A minibinder for an ECF sigma-70 factor from Sphingobacterium

The target is an RNA polymerase sigma-70 factor of the ECF subfamily, from Sphingobacterium.

Target sequence: MDYNYFEDFKAGNQRVLEFCIQQNRSSLLFFAYKFIRDETVCEEIVADSFFKLWQHRARMTDLSHIQYFLFKTTKNACLNHIEKEKSSPFVYHGLEGIDQQDDRNIQFDMIYAEFIQLLCAELDKLPTQQAQIFRLSYLEGYSTEEICTLLNTTANNVFYAKSKVLSHLRQRFGRNDMLLALFLAPYLFQHL

Starting binder sequence: SEKKKALMQATILGIFDIFRAKGTGDPEKIRETLEELAEKLKDYTDDPEVLQKVMDFLEWVANR

In silico complex, binder last:
Amino acid sequence: MDYNYFEDFKAGNQRVLEFCIQQNRSSLLFFAYKFIRDETVCEEIVADSFFKLWQHRARMTDLSHIQYFLFKTTKNACLNHIEKEKSSPFVYHGLEGIDQQDDRNIQFDMIYAEFIQLLCAELDKLPTQQAQIFRLSYLEGYSTEEICTLLNTTANNVFYAKSKVLSHLRQRFGRNDMLLALFLAPYLFQHL
Amino acid sequence: SEKKKALMQATILGIFDIFRAKGTGDPEKIRETLEELAEKLKDYTDDPEVLQKVMDFLEWVANR
């Protein structure tokens, strides 16, 4: 499909907004929850972020800009909420020079949150013990010995489960070079 | 270790930089990006073998 949905979004097409929400809502909620452990507040913040996106739609330059706007707006709203609740003196009162670093951090947060959500969704499709072994190894960094002790299982079973899950995930991510690179990077560091 | 975590995060950001460079369509931009990453990542590890393994990985990414 060669049609560029981005231009329809700028023109105010309601279906494209619904698609945008469907594609981004879960990642934004996961991201917001890292700041605020209240689902109701996170849902309000994320809904407001989509509302603000809609208000500013004419200023968007491409689909990546839309995702960046959503994550930055959500992050700012979460931080403002934390400040109000704690009366926190956590105030960066003039860190204008941090905008470029903040932009790179937002891009990282956006990409990595989406990747982790996809990874967890794929793990949920696999047999429970295999997914659990993989989470302990890949996400939590446990050694094979530690996993064997925690789950009262064998090294052979741990190796088998990791191999099966790795094979599934490589097939799922295999033609998206960025997702594959993001998937493999933590594995590299586990073997250093 | 915090140093290992910092290196991993810098490596992941490096993946993003490489894909941005690949998006330009200019092979020289990719080489410049890899050279800049090699210098930047020295701040995150004293071990030249670790640095080499990370740079081998990033070069693999660049050649995808």

All structures and binding effects described here are computed predictions, and none has been measured.

The first candidate, Met8Leu/Phe16Ile, scores above the starting design and becomes the current lead. Both mutations lie in the binder's first helix. Leu8 keeps methionine's contacts with target Pro186 and Phe189 and adds Ala185, while Ile16 meets target Ile111 as phenylalanine did. Branched leucine may fit its nonpolar patch more snugly, but the gain belongs to the pair.

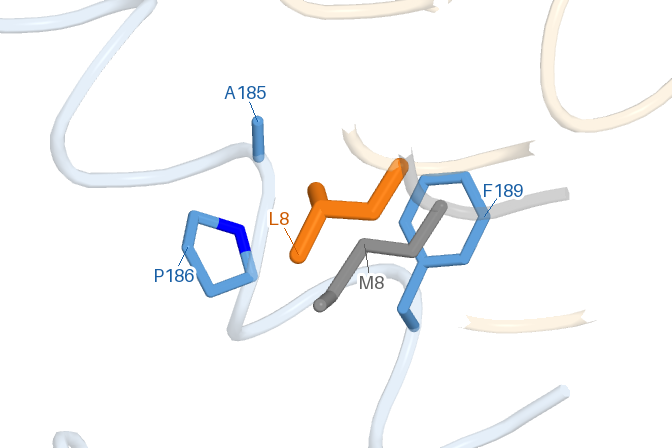
Met8Leu beside target Ala185, Pro186 and Phe189, with the old side chain gray, the new one orange and target residues blue. Each close-up shows one of several predicted models, with close polar atoms joined by dashes; the text goes by what most predictions agree on, which may be fewer bonds.

Ile12Gln scores about level with the current lead and is not kept. Like isoleucine, the glutamine lies against target Phe108 and Tyr112, and it also reaches Leu182, while binder Gln9 loses touch with Phe108. This first-helix site appears to accept a polar amide without profiting from it.

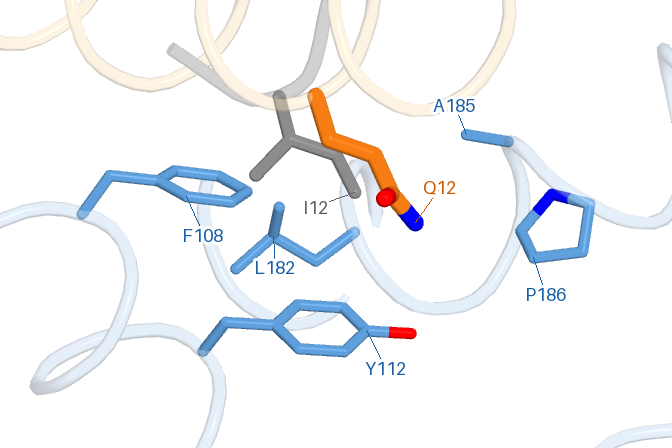
Ile12Gln with target Phe108, Tyr112 and Leu182.

With Phe19Trp/Arg64Gln, the candidate scores far below the current lead, and no reliable binding arrangement emerges. Binder Phe19 normally rests against target Asp177 and Met178, and the terminal Arg64 forms a salt bridge with that same aspartate. The larger indole may not fit, and neutral glutamine cannot supply the charge pairing; either could contribute.

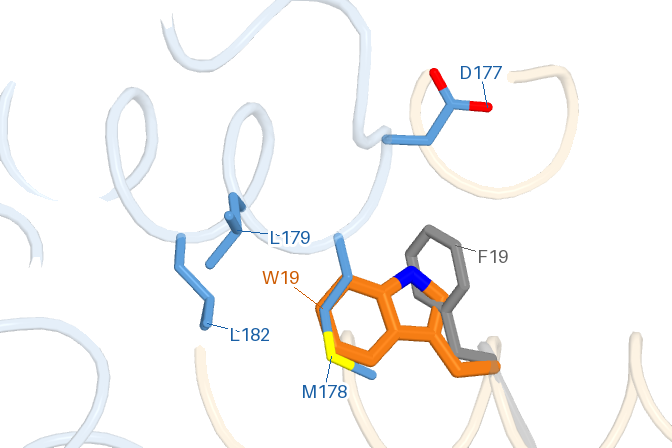
Phe19Trp laid onto the earlier design's pose, near target Asp177 and Met178.

Ile16Val/Phe57Met/Trp60Ser also scores far below the current lead, its placement on the target uncertain. In the lead, Ile16 touches target Ile111, while on the binder's third helix Phe57 covers target Ala181, Ala185 and Leu188, and Trp60 covers Leu180 and Leu184. All three replacements are smaller, so together they probably remove too much hydrophobic surface.

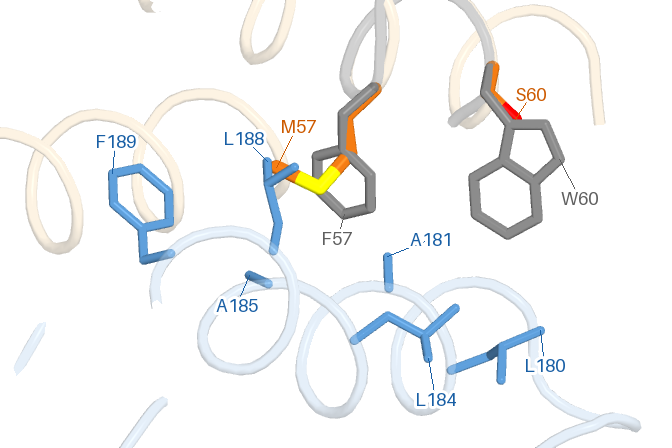
Phe57Met and Trp60Ser laid onto the earlier design's pose, with target Leu180, Ala181, Leu184, Ala185 and Leu188.

The candidate carrying Arg20Tyr/Phe57Arg scores far below the current lead and cannot be placed with confidence. Binder Arg20 only grazes target Gln107, whereas Phe57 lies on alanine and leucine side chains that offer nothing to balance a charge. Arginine at 57 is thus the likelier cause, although it is not tested alone.

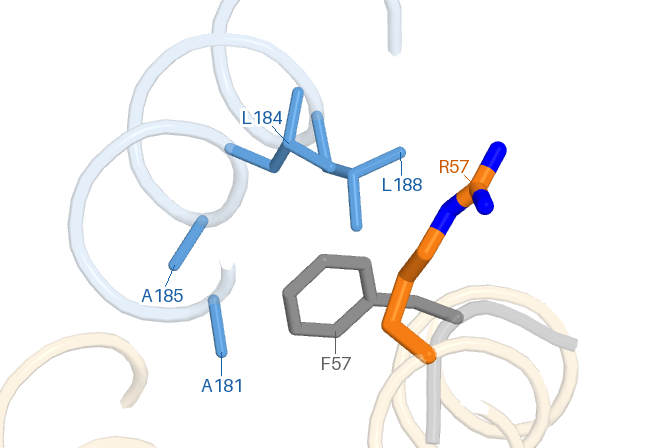
Phe57Arg with target Ala181, Leu184, Ala185 and Leu188.

For Leu8Lys/Trp60Ile, the model finds no dependable pose, and the candidate scores far below the current lead. Lysine brings a charge to the position facing target Ala185, Pro186 and Phe189, and isoleucine offers target Leu180 and Leu184 much less surface than tryptophan. Both changes plausibly disturb nonpolar packing.

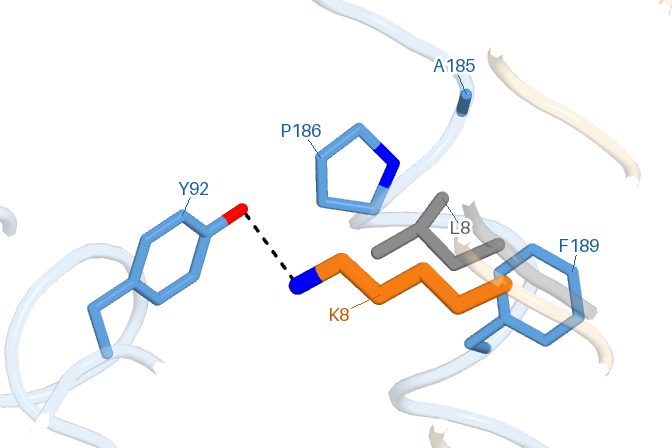
Leu8Lys with target Ala185, Pro186 and Phe189.

Lys53Trp scores far below the current lead, with no well-defined complex. The original lysine, on the binder's third helix, lies against Leu192 at the target's C-terminus. A hydrophobic neighbor evidently does not guarantee a place for a large ring, and the site may need a flexible or positively charged side chain.

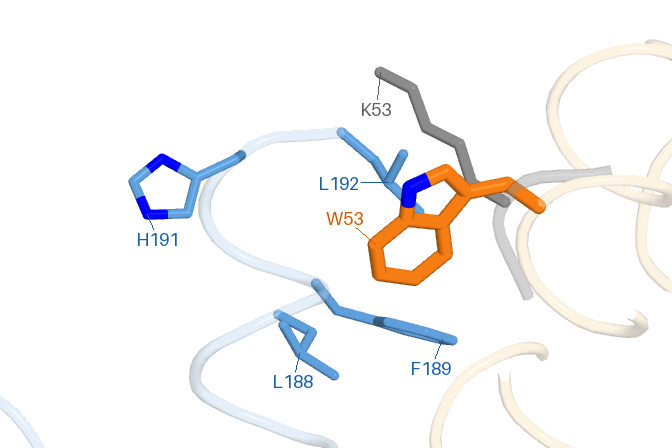
Lys53Trp near target Leu188, His191 and Leu192.

Val61Ala/Arg64Leu scores below the current lead. At the binder's C-terminal end, Ala61 only brushes target Ala181, which valine contacted fully, and Leu64 stays against target Asp177 without the salt bridge. Binder Trp60 picks up a contact with Ala181, but this apparently does not make up for the losses.

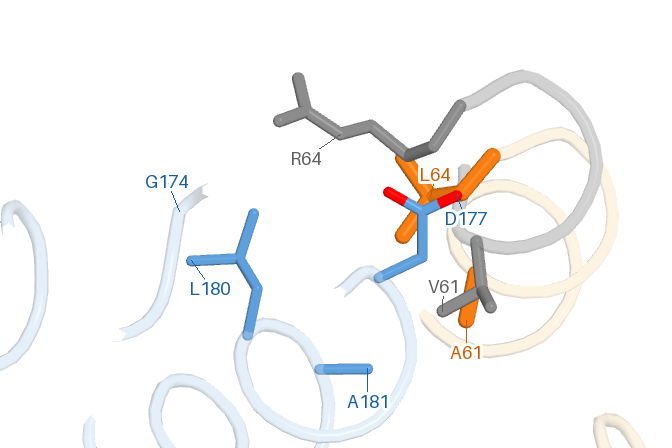
Val61Ala and Arg64Leu with target Asp177, Leu180 and Ala181.

Ile15Tyr/Arg64Ile scores far below the current lead and leaves the binding mode unresolved. Binder Ile15 normally sits against target Ala181 and Leu182, where a long phenolic side chain may be crowded. The salt bridge to target Asp177 is also removed, but the Leu64 candidate held its pose without it, which points tentatively to Tyr15.

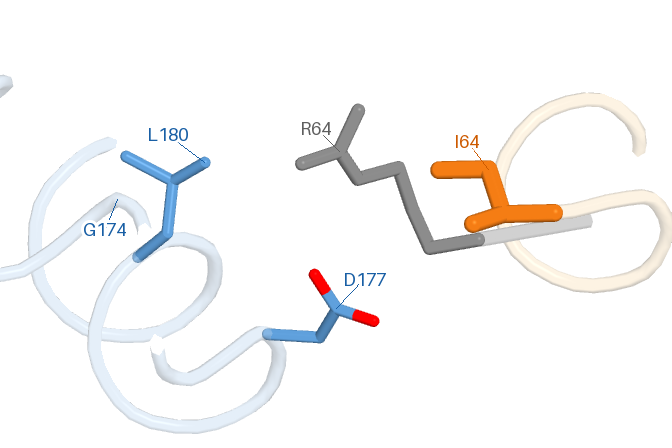
Arg64Ile laid onto the earlier design's pose, near target Asp177 and Leu180.

The single mutation Leu13Tyr scores far above the current lead and takes its place. Leucine at this first-helix position touched target Arg104 and Phe108; tyrosine keeps Phe108, meets Asn105 and forms a hydrogen bond with Asp109. Contact with Phe108 also shifts from binder Gln9 and Ile12 to Asp17 and Arg20. Tyrosine probably suits this mixed surface because its ring can lie against an aromatic neighbor while its hydroxyl reaches a carboxylate.

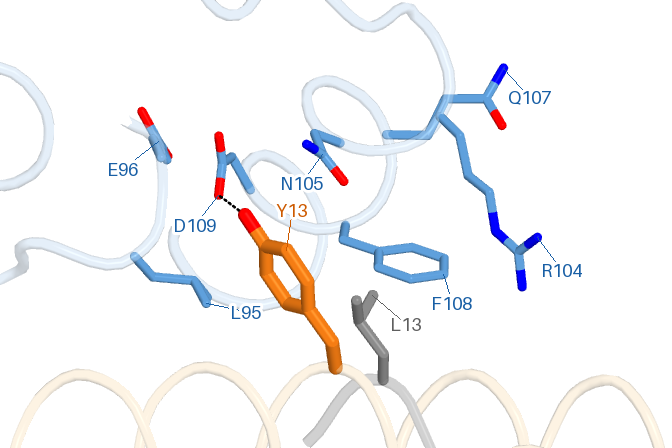
Leu13Tyr with target Arg104, Asn105, Phe108 and Asp109.

Lys53Arg/Phe57Tyr/Leu58Phe scores above the new lead, and all three third-helix mutations are carried forward. Arg53 leaves target Leu192 to lie along Leu188 and hydrogen bond to its backbone. Tyr57 gives up target Ala185 but keeps Ala181 and Leu188, adding a hydrogen bond to the Ala181 backbone. Contact with Ala181 also passes from binder Val61 to Trp60. Like the leucine before it, Phe58 has no consistent contact with the target. The two new hydrogen bonds offer a reasonable explanation, though no mutation can be credited individually.

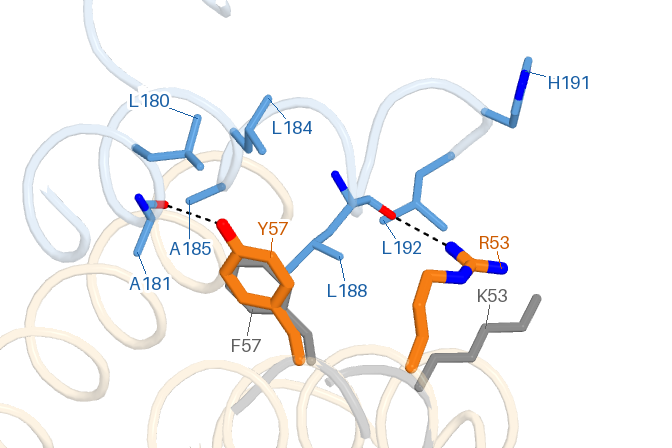
Lys53Arg and Phe57Tyr with target Ala181, Ala185, Leu188 and Leu192.

Tyr13Phe, which removes only a hydroxyl, scores far below the current lead. The ring still meets target Phe108, but it trades Asn105 for Arg104 and loses the hydrogen bond to Asp109. Binder Ile12 returns to Phe108 as Asp17 and Arg20 leave it, much as with leucine at 13, and Trp60 loses target Ala181. The comparison suggests that tyrosine's advantage depends on the hydroxyl, which may also set how the helix sits.

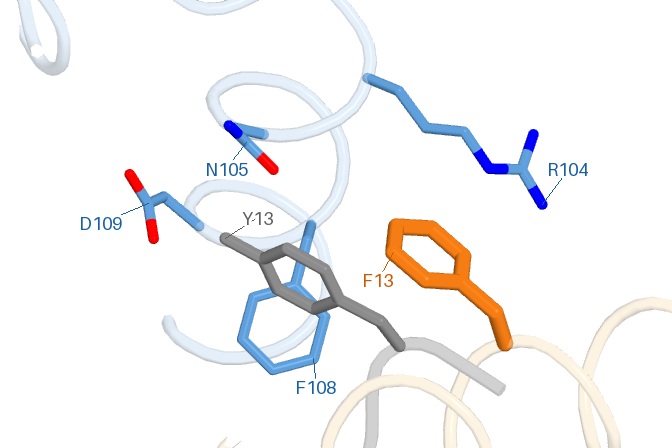
Tyr13Phe with target Arg104, Asn105, Phe108 and Asp109.

With Asp17Glu/Arg53Ile/Val54Thr, the candidate scores far below the current lead. Binder Glu17 preserves aspartate's salt bridge to target Arg104 and its contact with Phe108. The visible losses are on the third helix, where Ile53 cannot make arginine's hydrogen bond and hardly reaches target Leu188, and the more polar Thr54 retains only a glancing contact with target Phe189. These two probably account for the drop.

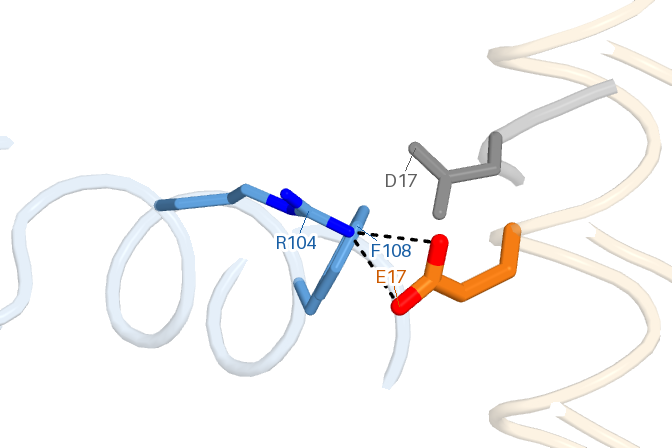
Asp17Glu with target Arg104 and Phe108.

Lys4Phe/Arg20Phe scores far below the current lead. Binder Phe4 keeps target Phe189 and reaches Tyr138, Glu140 and Gly141, but loses lysine's hydrogen bond to the Phe189 backbone. Phe20 removes a positive charge close to target Arg104 and touches Gln107, Phe108 and Ile111. Other contacts rearrange: binder Lys5 gains a salt bridge to target Glu140, while binder Tyr13, Tyr57 and Trp60 lose packing against target Asn105, Ala181 and Leu180, respectively. The new contacts may come at the expense of the established fit, though they do not clearly explain so large a fall.

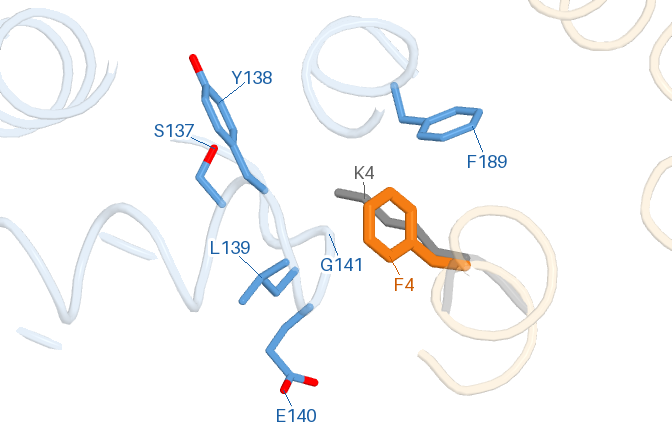
Lys4Phe, with the old binder laid onto the new pose, near target Tyr138, Glu140, Gly141 and Phe189.

Phe19Leu scores far below the current lead and yields no trustworthy pose. Leucine is still hydrophobic, but lacks the reach and flat face of the ring that lay against target Asp177 and Met178. Together with the earlier candidate containing Trp19, this suggests a site sensitive to size and shape, although only leucine is tested alone.

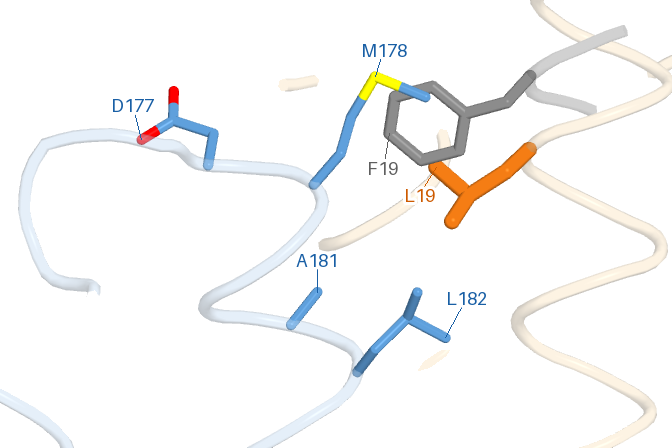
Phe19Leu with target Asp177, Met178 and Leu182.

Lys5Ile/Leu7Val/Arg53Tyr scores far below the current lead, and its position on the target is uncertain. Replacing binder Lys5 removes a like charge near target Arg37, but Val7 shortens a side chain that contacts target Phe189, and Tyr53 displaces the arginine bonded to the target's Leu188 backbone. The result agrees with the poor showing of tryptophan at 53, without isolating the cause.

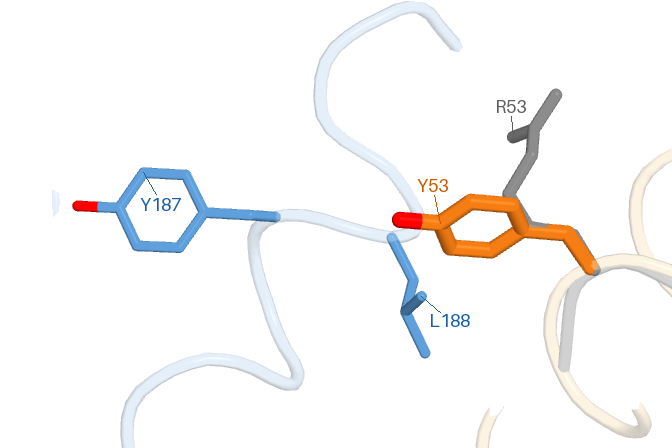
Arg53Tyr laid onto the earlier design's pose, beside target Tyr187 and Leu188.

The best design overall combines Met8Leu/Leu13Tyr/Phe16Ile/Lys53Arg/Phe57Tyr/Leu58Phe. It scores far above the starting design, and its interface is predicted with confidence.

Final binder sequence: SEKKKALLQATIYGIIDIFRAKGTGDPEKIRETLEELAEKLKDYTDDPEVLQRVMDYFEWVANR

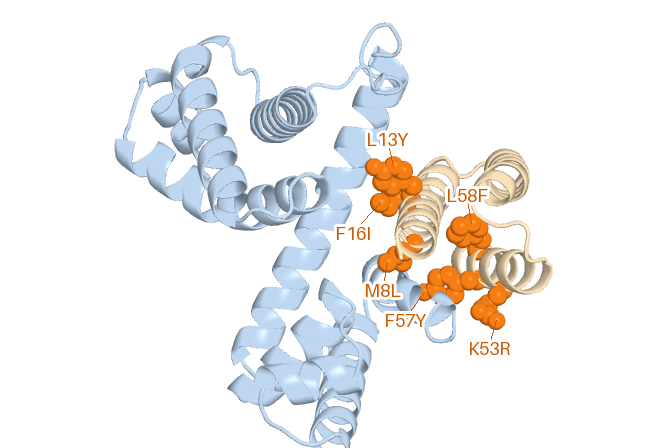
The whole final complex, with the target pale blue, the binder pale orange and side chains that differ from the start as orange spheres.

Against this target, the predictions favor two binder helices that cover a largely hydrophobic surface and add well-placed hydrogen bonds. On the first helix, the clearest preferences are tyrosine at 13, pairing with target Phe108 and Asp109, and phenylalanine at 19, against Asp177 and Met178. Aliphatic side chains at binder positions 7, 8, 15 and 16 meet target Phe189, Pro186, Leu182 and Ile111, while position 12 tolerates glutamine. On the third helix, the favored combination is arginine at 53 and tyrosine at 57, bonded to the target backbone at Leu188 and Ala181, with nonpolar Val54 and bulky Trp60 alongside. Binder Lys4, Asp17 and Arg64 supply polar links to the target's Phe189 backbone, Arg104 and Asp177.

The predictions argue most directly against removing the hydroxyl at binder position 13, replacing the ring at 19 with leucine, or placing tryptophan at 53. Candidates with several mutations also caution against charges at 8 or 57, a bulky ring at 15 and smaller residues at 60, and they show that additional contacts alone need not improve predicted binding.